Varying an antibody against an XRE family transcriptional regulator

The antibody Fv in this series covered a patch of helices and connecting loops on an XRE family transcriptional regulator from Pseudomonadota. The helices presented several charged side chains, while the loops offered small, uncharged ones. All structures were modeled, so every effect on binding is a prediction and not a measurement.

Target: MSLTAGQVRAARALLDWSQQKLSEESGVSLATIRRIESPRGPDRSTAPNKEAIRRSLENGGVLFLPKDGQGGAGVRLKK

Starting antibody: VH: QVQLVQSGAEVKKPGASVKVSCKAFGYTFTVKIIHWVRQAPGQGLEWVGWINPKIDATNYAQKFQGRVTMTRDTSISTAYMELSRLRSDDTAVYYCARLRAPLARLDIWGQGTMVTVSS VL: DIQMTQSPSSVSASVGDRVTIACRASESIDDDLNWYQQRPGKAPQLLIYAASTLESGVPSRFSGSGSGTDFTLTINSLQPEDFATYYCQQSGDLHFTFGGGTKLEIK

Here is the predicted structure of the unmutated complex.
Amino acid sequence: MSLTAGQVRAARALLDWSQQKLSEESGVSLATIRRIESPRGPDRSTAPNKEAIRRSLENGGVLFLPKDGQGGAGVRLKK
Amino acid sequence: QVQLVQSGAEVKKPGASVKVSCKAFGYTFTVKIIHWVRQAPGQGLEWVGWINPKIDATNYAQKFQGRVTMTRDTSISTAYMELSRLRSDDTAVYYCARLRAPLARLDIWGQGTMVTVSS
Amino acid sequence: DIQMTQSPSSVSASVGDRVTIACRASESIDDDLNWYQQRPGKAPQLLIYAASTLESGVPSRFSGSGSGTDFTLTINSLQPEDFATYYCQQSGDLHFTFGGGTKLEIK
């Protein structure tokens, strides 16, 4: 369930989505998307925001990869 | 010409459910998230939740978790809010409102639907 | 959830007066703060978004300011149609929350 700032940026890049496009798709404000993607990352109060973002990016065509013993969190195209 | 038109007033008994509709006109229904906000008589605005009609995703205020369900029918550009196990303090006007992004704001509101819960 | 505290809860004023309404967030919301006007018996209408940007068609006598946690709505030279209830609302978290409202009444 956890999303990293890097996963969001990478997912947008794979989909060729601007932050504005992600905002339109997810309903999350642009300021909040910028905050979530910043080095300071998301906080606990952004759990609903993170889920909205994740679902929109997944619907757009990405698959999120969790951190595991072989590597950090990642993202790939579904196909 | 953008507008949201809601279903008519409802009178319900405690324990019943109510389903309010919100039909969108003048824009592509699926590209904008719909929020629901209620207002008890003489009181302020209280956020209930939202639905993303494109992906059928929902998010509800904690107070309403387990009692509210938001759905939509994209073929008729209509969002719905159903509130179950009604009690007298659910008496309120229920509004749907359109979210505009990227500067998140509720730019178009429905006319409101009065739901009265009385024994 | 982010709590929004709005003050005063009501204010009496005359046509031509200047009124200031305050809104405070329980945590920083950057400029993700909106203001709505609600006339009696009507749905709310968006006045100001992103703390200070006027919605199209809103008269210039309305202005918003602030960022972070402290925000202000100012109405200069009140008109008869401005007697309404005003709400602030944060949009920094998708769990939107509203201030308690400020009822502006004619003196």

Numbering is sequential along each chain and follows no antibody scheme. At the start, heavy-chain CDR-H2 lay against the helices carrying target E25 and R55, while CDR-H3 and light-chain CDR-L1 and CDR-L3 gathered around the target's G27–S29 loop. Each step was built on and compared with the reference, meaning the best design so far.

The first step combined heavy-chain P102D in CDR-H3 with light-chain L94F in CDR-L3, and predicted binding was greatly reduced. The proline had rested against target L30 and shared a backbone hydrogen bond with it, while the leucine had contacted target G27, V28 and N49. The variant could not be placed reliably, so neither the new charge nor the larger ring could be singled out.

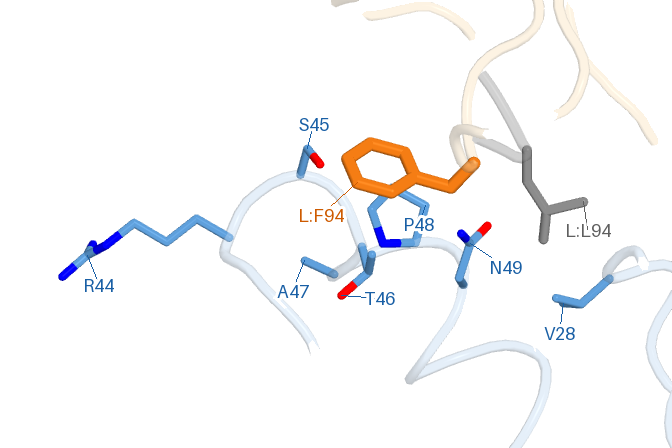
Light-chain L94F laid onto the reference pose near target V28, P48 and N49, with the old side chain gray, the new one orange and target residues blue. Each close-up shows one of several predicted models, with close polar atoms joined by dashes; the text follows the consensus of the predictions, so the two can differ.

Heavy-chain I55N with light-chain H95Y also reduced predicted binding sharply. The CDR-H2 isoleucine had leaned on target R55 and N59, and the CDR-L3 histidine on target P48. A polar asparagine or a bulkier tyrosine might have spoiled those fits, but no dependable structure emerged to show it.

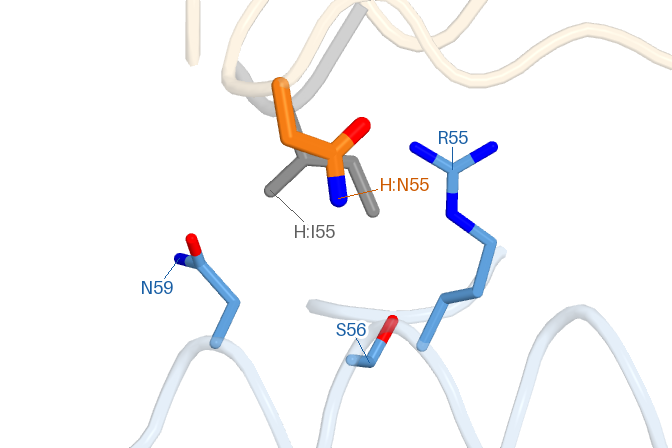
Heavy-chain I55N laid onto the reference pose beside target R55, S56 and N59.

Light-chain L94I improved predicted binding, and this variant became the reference. Isoleucine kept the backbone hydrogen bond to target N49 and the contact with V28, but traded packing against G27 and N49 for P48. Branching closer to the backbone probably suited the nonpolar surface of the target's valine and proline.

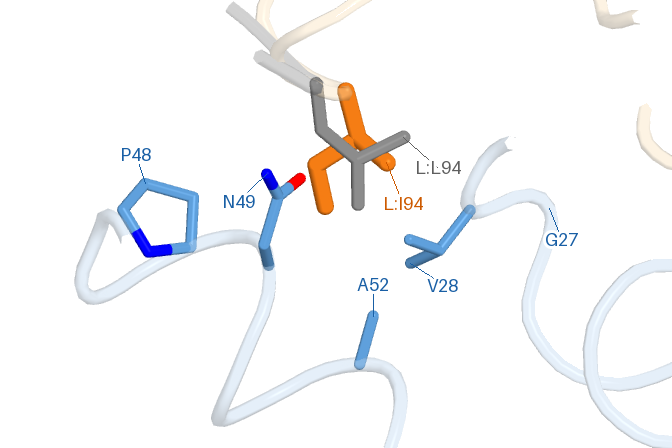
Light-chain L94I among target G27, V28, P48 and N49.

With heavy-chain T58I in CDR-H2, predicted binding was essentially unchanged, and the replacement was not kept. Threonine had only grazed target R55 and isoleucine made no lasting contact, so little seemed to be at stake here.

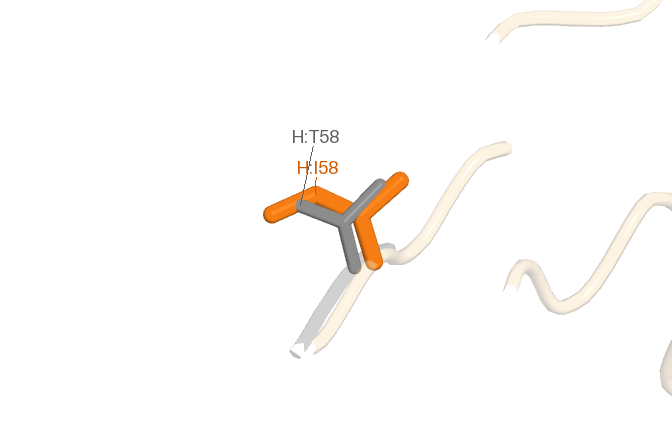
Heavy-chain T58I, with no target residue near enough to be drawn.

Pairing heavy-chain A57Q with light-chain I94V improved predicted binding, and both were carried forward. The CDR-H2 alanine had only brushed target R55 in the reference, whereas the longer glutamine lay against it. Valine preserved the isoleucine's contacts with target V28, P48 and N49. The added reach toward R55 was a plausible cause, though neither replacement was tested alone.

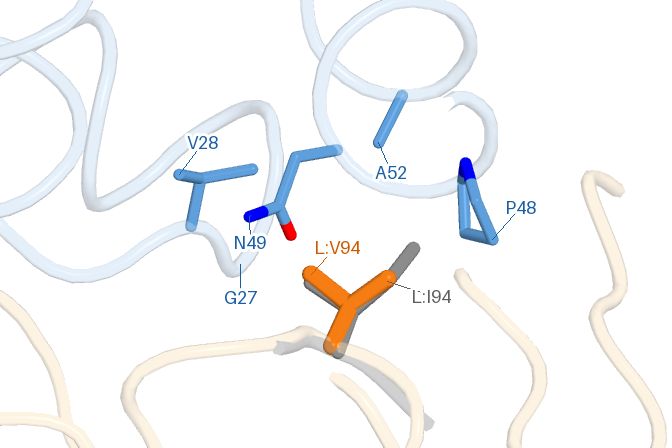
Light-chain I94V near target V28, P48 and N49.

Heavy-chain I33H and K54H together left predicted binding much reduced. In CDR-H1, histidine 33 skimmed the target much as isoleucine had. In CDR-H2, lysine 54 had formed a salt bridge with target E25, despite the like charge of target K21 nearby, and the shorter, mostly neutral histidine lost that bridge. Heavy-chain W50 also came away from target A52, and heavy-chain A104 from target S29.

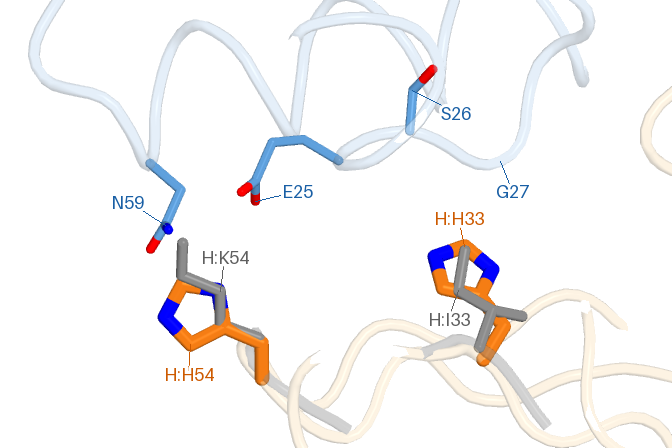
Heavy-chain I33H and K54H with target E25, S26, G27 and N59.

When heavy-chain I33H was paired with heavy-chain Q57Y, predicted binding was about the same, and the reference stood. Histidine now settled against target S26, and tyrosine took over the glutamine's contact with target R55. This tolerance pointed to K54H as the likelier cause of the previous loss, although the tyrosine could have masked a cost of I33H.

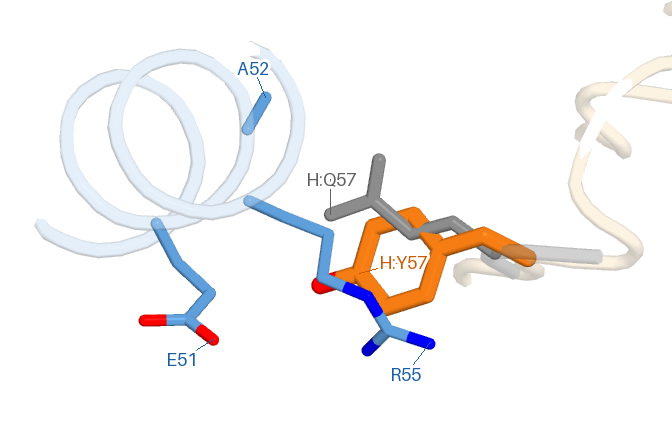
Heavy-chain Q57Y beside target E51, A52 and R55.

Heavy-chain I33Y alone reduced predicted binding severely. Isoleucine had made only glancing contact with target S26 and G27, and the tyrosine variant had no trustworthy placement. A space that accepted histidine may have been too tight for the larger ring, since light contact need not mean spare room.

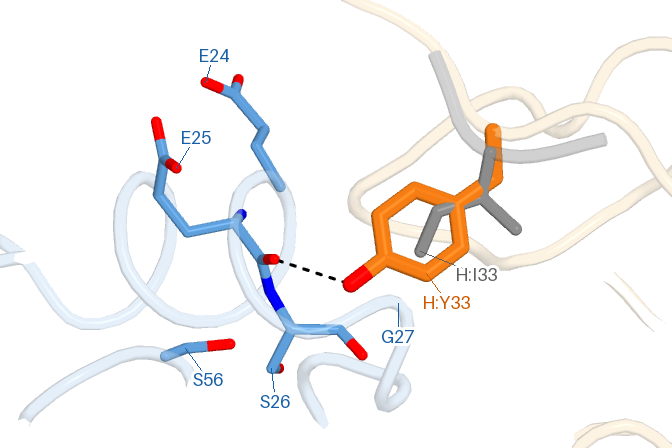
Heavy-chain I33Y near target E24, E25, S26 and G27.

The next step introduced heavy-chain V31S and A104I, and predicted binding improved, so both entered the reference. Position 31 in CDR-H1 had no persistent target contact before or after. In CDR-H3, alanine 104 had reached only target S29, whereas isoleucine spread across G27, V28 and S29, and heavy-chain L99 eased away from target G27. Fuller coverage of this loop probably helped, though a contribution from V31S could not be excluded.

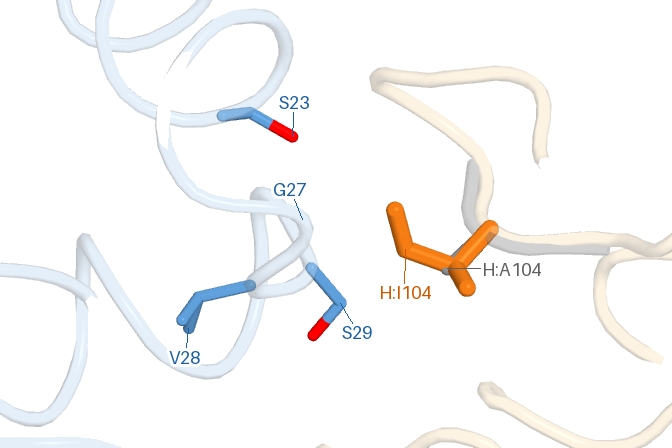
Heavy-chain A104I with target S23, G27, V28 and S29.

After heavy-chain A101Y in CDR-H3, predicted binding was strongly reduced. Alanine had sat against target E24, and tyrosine added contact with target S23 and a hydrogen bond to the E24 backbone. However, heavy-chain P102 lost its backbone hydrogen bond to target L30, and heavy-chain I104 lost its contact with target G27. The ring apparently made its own contacts at the expense of more valuable ones nearby.

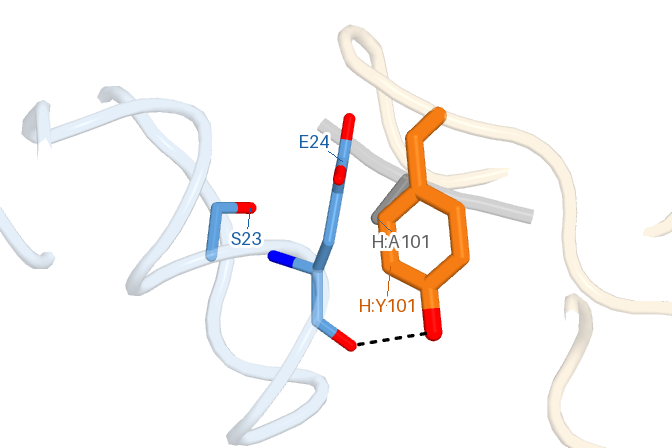
Heavy-chain A101Y beside target S23 and E24.

Heavy-chain A101R with light-chain D93G likewise brought a large reduction in predicted binding. The alanine had touched target E24, and the CDR-L3 aspartate had lain against target T46 and hydrogen-bonded to it. Arginine might look a natural partner for a glutamate, but it is bulky, and glycine removed the side chain that met T46. Without a credible model of the complex, the cause stayed open.

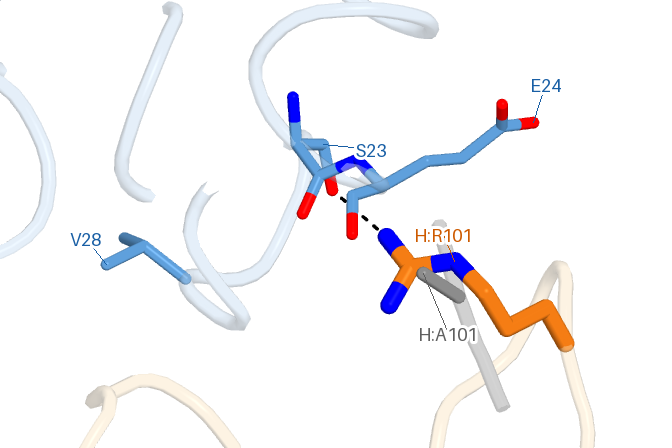
Heavy-chain A101R near target S23, E24 and V28.

Combining heavy-chain N59H with light-chain D32P greatly reduced predicted binding. The CDR-H2 histidine engaged target P48 and E51, where asparagine had scarcely reached P48. In CDR-L1, proline still touched target S29 but lacked the aspartate's hydrogen bond to it, and light-chain D30 lost contact with target A31. The light-chain losses may have outweighed the added packing.

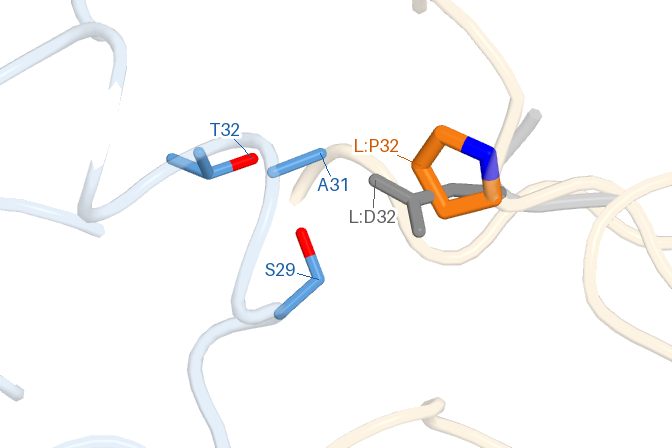
Light-chain D32P with target S29, A31 and T32.

Light-chain S91T and D93L, both in CDR-L3, reduced predicted binding. Serine and threonine at 91 each just grazed target S29. Leucine 93 lay against target T46 and P48 but gave up the hydrogen bond to T46, which suggested that extra nonpolar contact was a poor exchange for it.

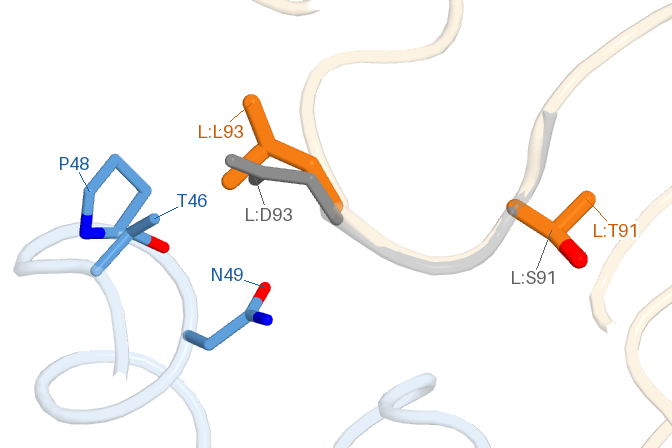
Light-chain D93L and S91T with target T46, P48 and N49.

With heavy-chain I33L and L99Y, predicted binding fell steeply. Isoleucine 33 had lightly touched target E25, S26 and G27, and leucine 99 in CDR-H3 had just reached G27. Crowding beside that glycine was conceivable, but the variant's placement was too uncertain for contacts to explain the result.

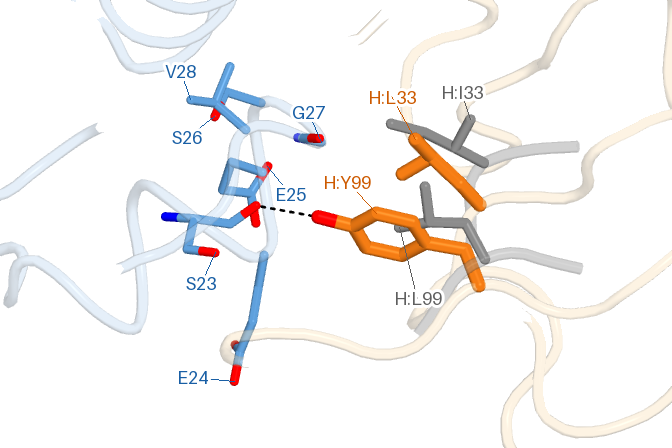
Heavy-chain L99Y and I33L along target S23 through V28.

Heavy-chain Q57Y together with heavy-chain I104S reduced predicted binding. Tyrosine kept the contact with target R55 and added A52. Serine reached only target S29, giving up G27 and V28, although heavy-chain L99 regained its contact with G27. Because Q57Y had earlier been part of a neutral pair, the smaller side chain at 104 was the likelier cause.

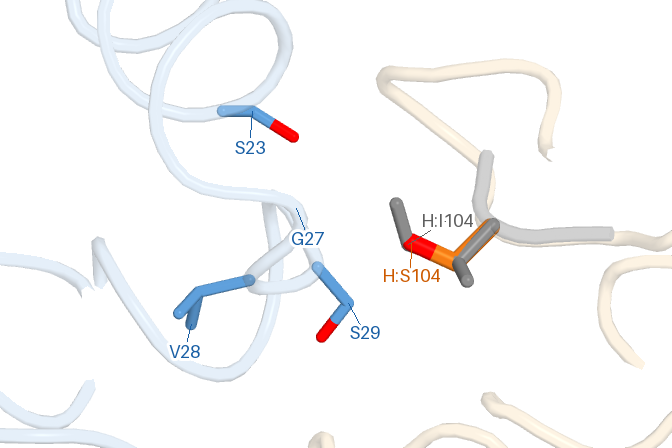
Heavy-chain I104S beside target G27, V28 and S29.

Heavy-chain I104Y with light-chain D30Y left predicted binding far below the reference. Isoleucine had covered the target's G27–S29 loop, while the CDR-L1 aspartate had touched target A31 and formed a salt bridge with R35. No convincing arrangement was found for the variant. Excess bulk over the loop, loss of the charge pair, or both could have been responsible.

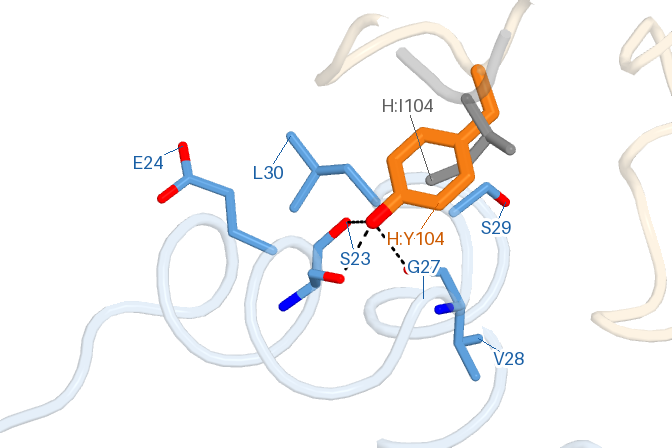
Heavy-chain I104Y near target G27, V28, S29 and L30.

The best design overall carried heavy-chain V31S, A57Q and A104I with light-chain L94V, and its predicted binding was greatly improved over the start.

Its sequence: VH: QVQLVQSGAEVKKPGASVKVSCKAFGYTFTSKIIHWVRQAPGQGLEWVGWINPKIDQTNYAQKFQGRVTMTRDTSISTAYMELSRLRSDDTAVYYCARLRAPLIRLDIWGQGTMVTVSS VL: DIQMTQSPSSVSASVGDRVTIACRASESIDDDLNWYQQRPGKAPQLLIYAASTLESGVPSRFSGSGSGTDFTLTINSLQPEDFATYYCQQSGDVHFTFGGGTKLEIK

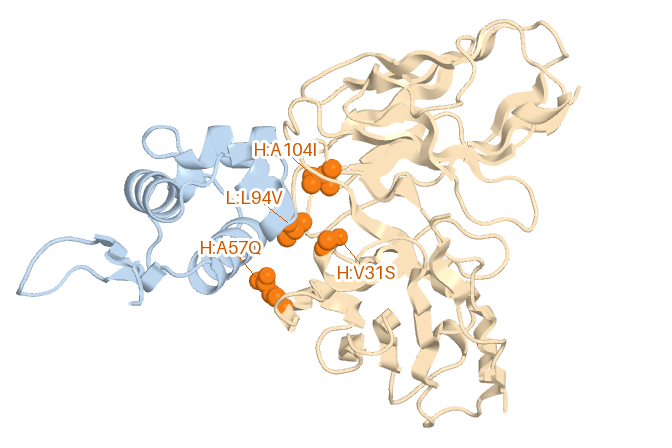
The whole final complex, with the target pale blue, the antibody pale orange and the side chains that differ from the start as orange spheres.

For this target, the predictions favored branched, nonpolar side chains of moderate size around the G27–S29 loop, with heavy-chain I104 across it and light-chain V94 against target V28 and P48. Beside the loop, they favored a small heavy-chain A101 at target E24 and retention of heavy-chain P102 with its backbone bond to target L30. At target R55, the preferred design used heavy-chain I55 and a side chain longer than alanine at heavy-chain 57.

Around that core, the predictions favored keeping the polar pairs: heavy-chain K54 with target E25, and light-chain D30, D32 and D93 with target R35, S29 and T46, respectively. Much of this evidence came from paired replacements, so individual shares remained uncertain. The clearest things to avoid were tyrosines at heavy-chain 33 and 101, each costly alone. More tentatively, the predictions argued against trading an existing hydrogen bond or salt bridge for extra packing.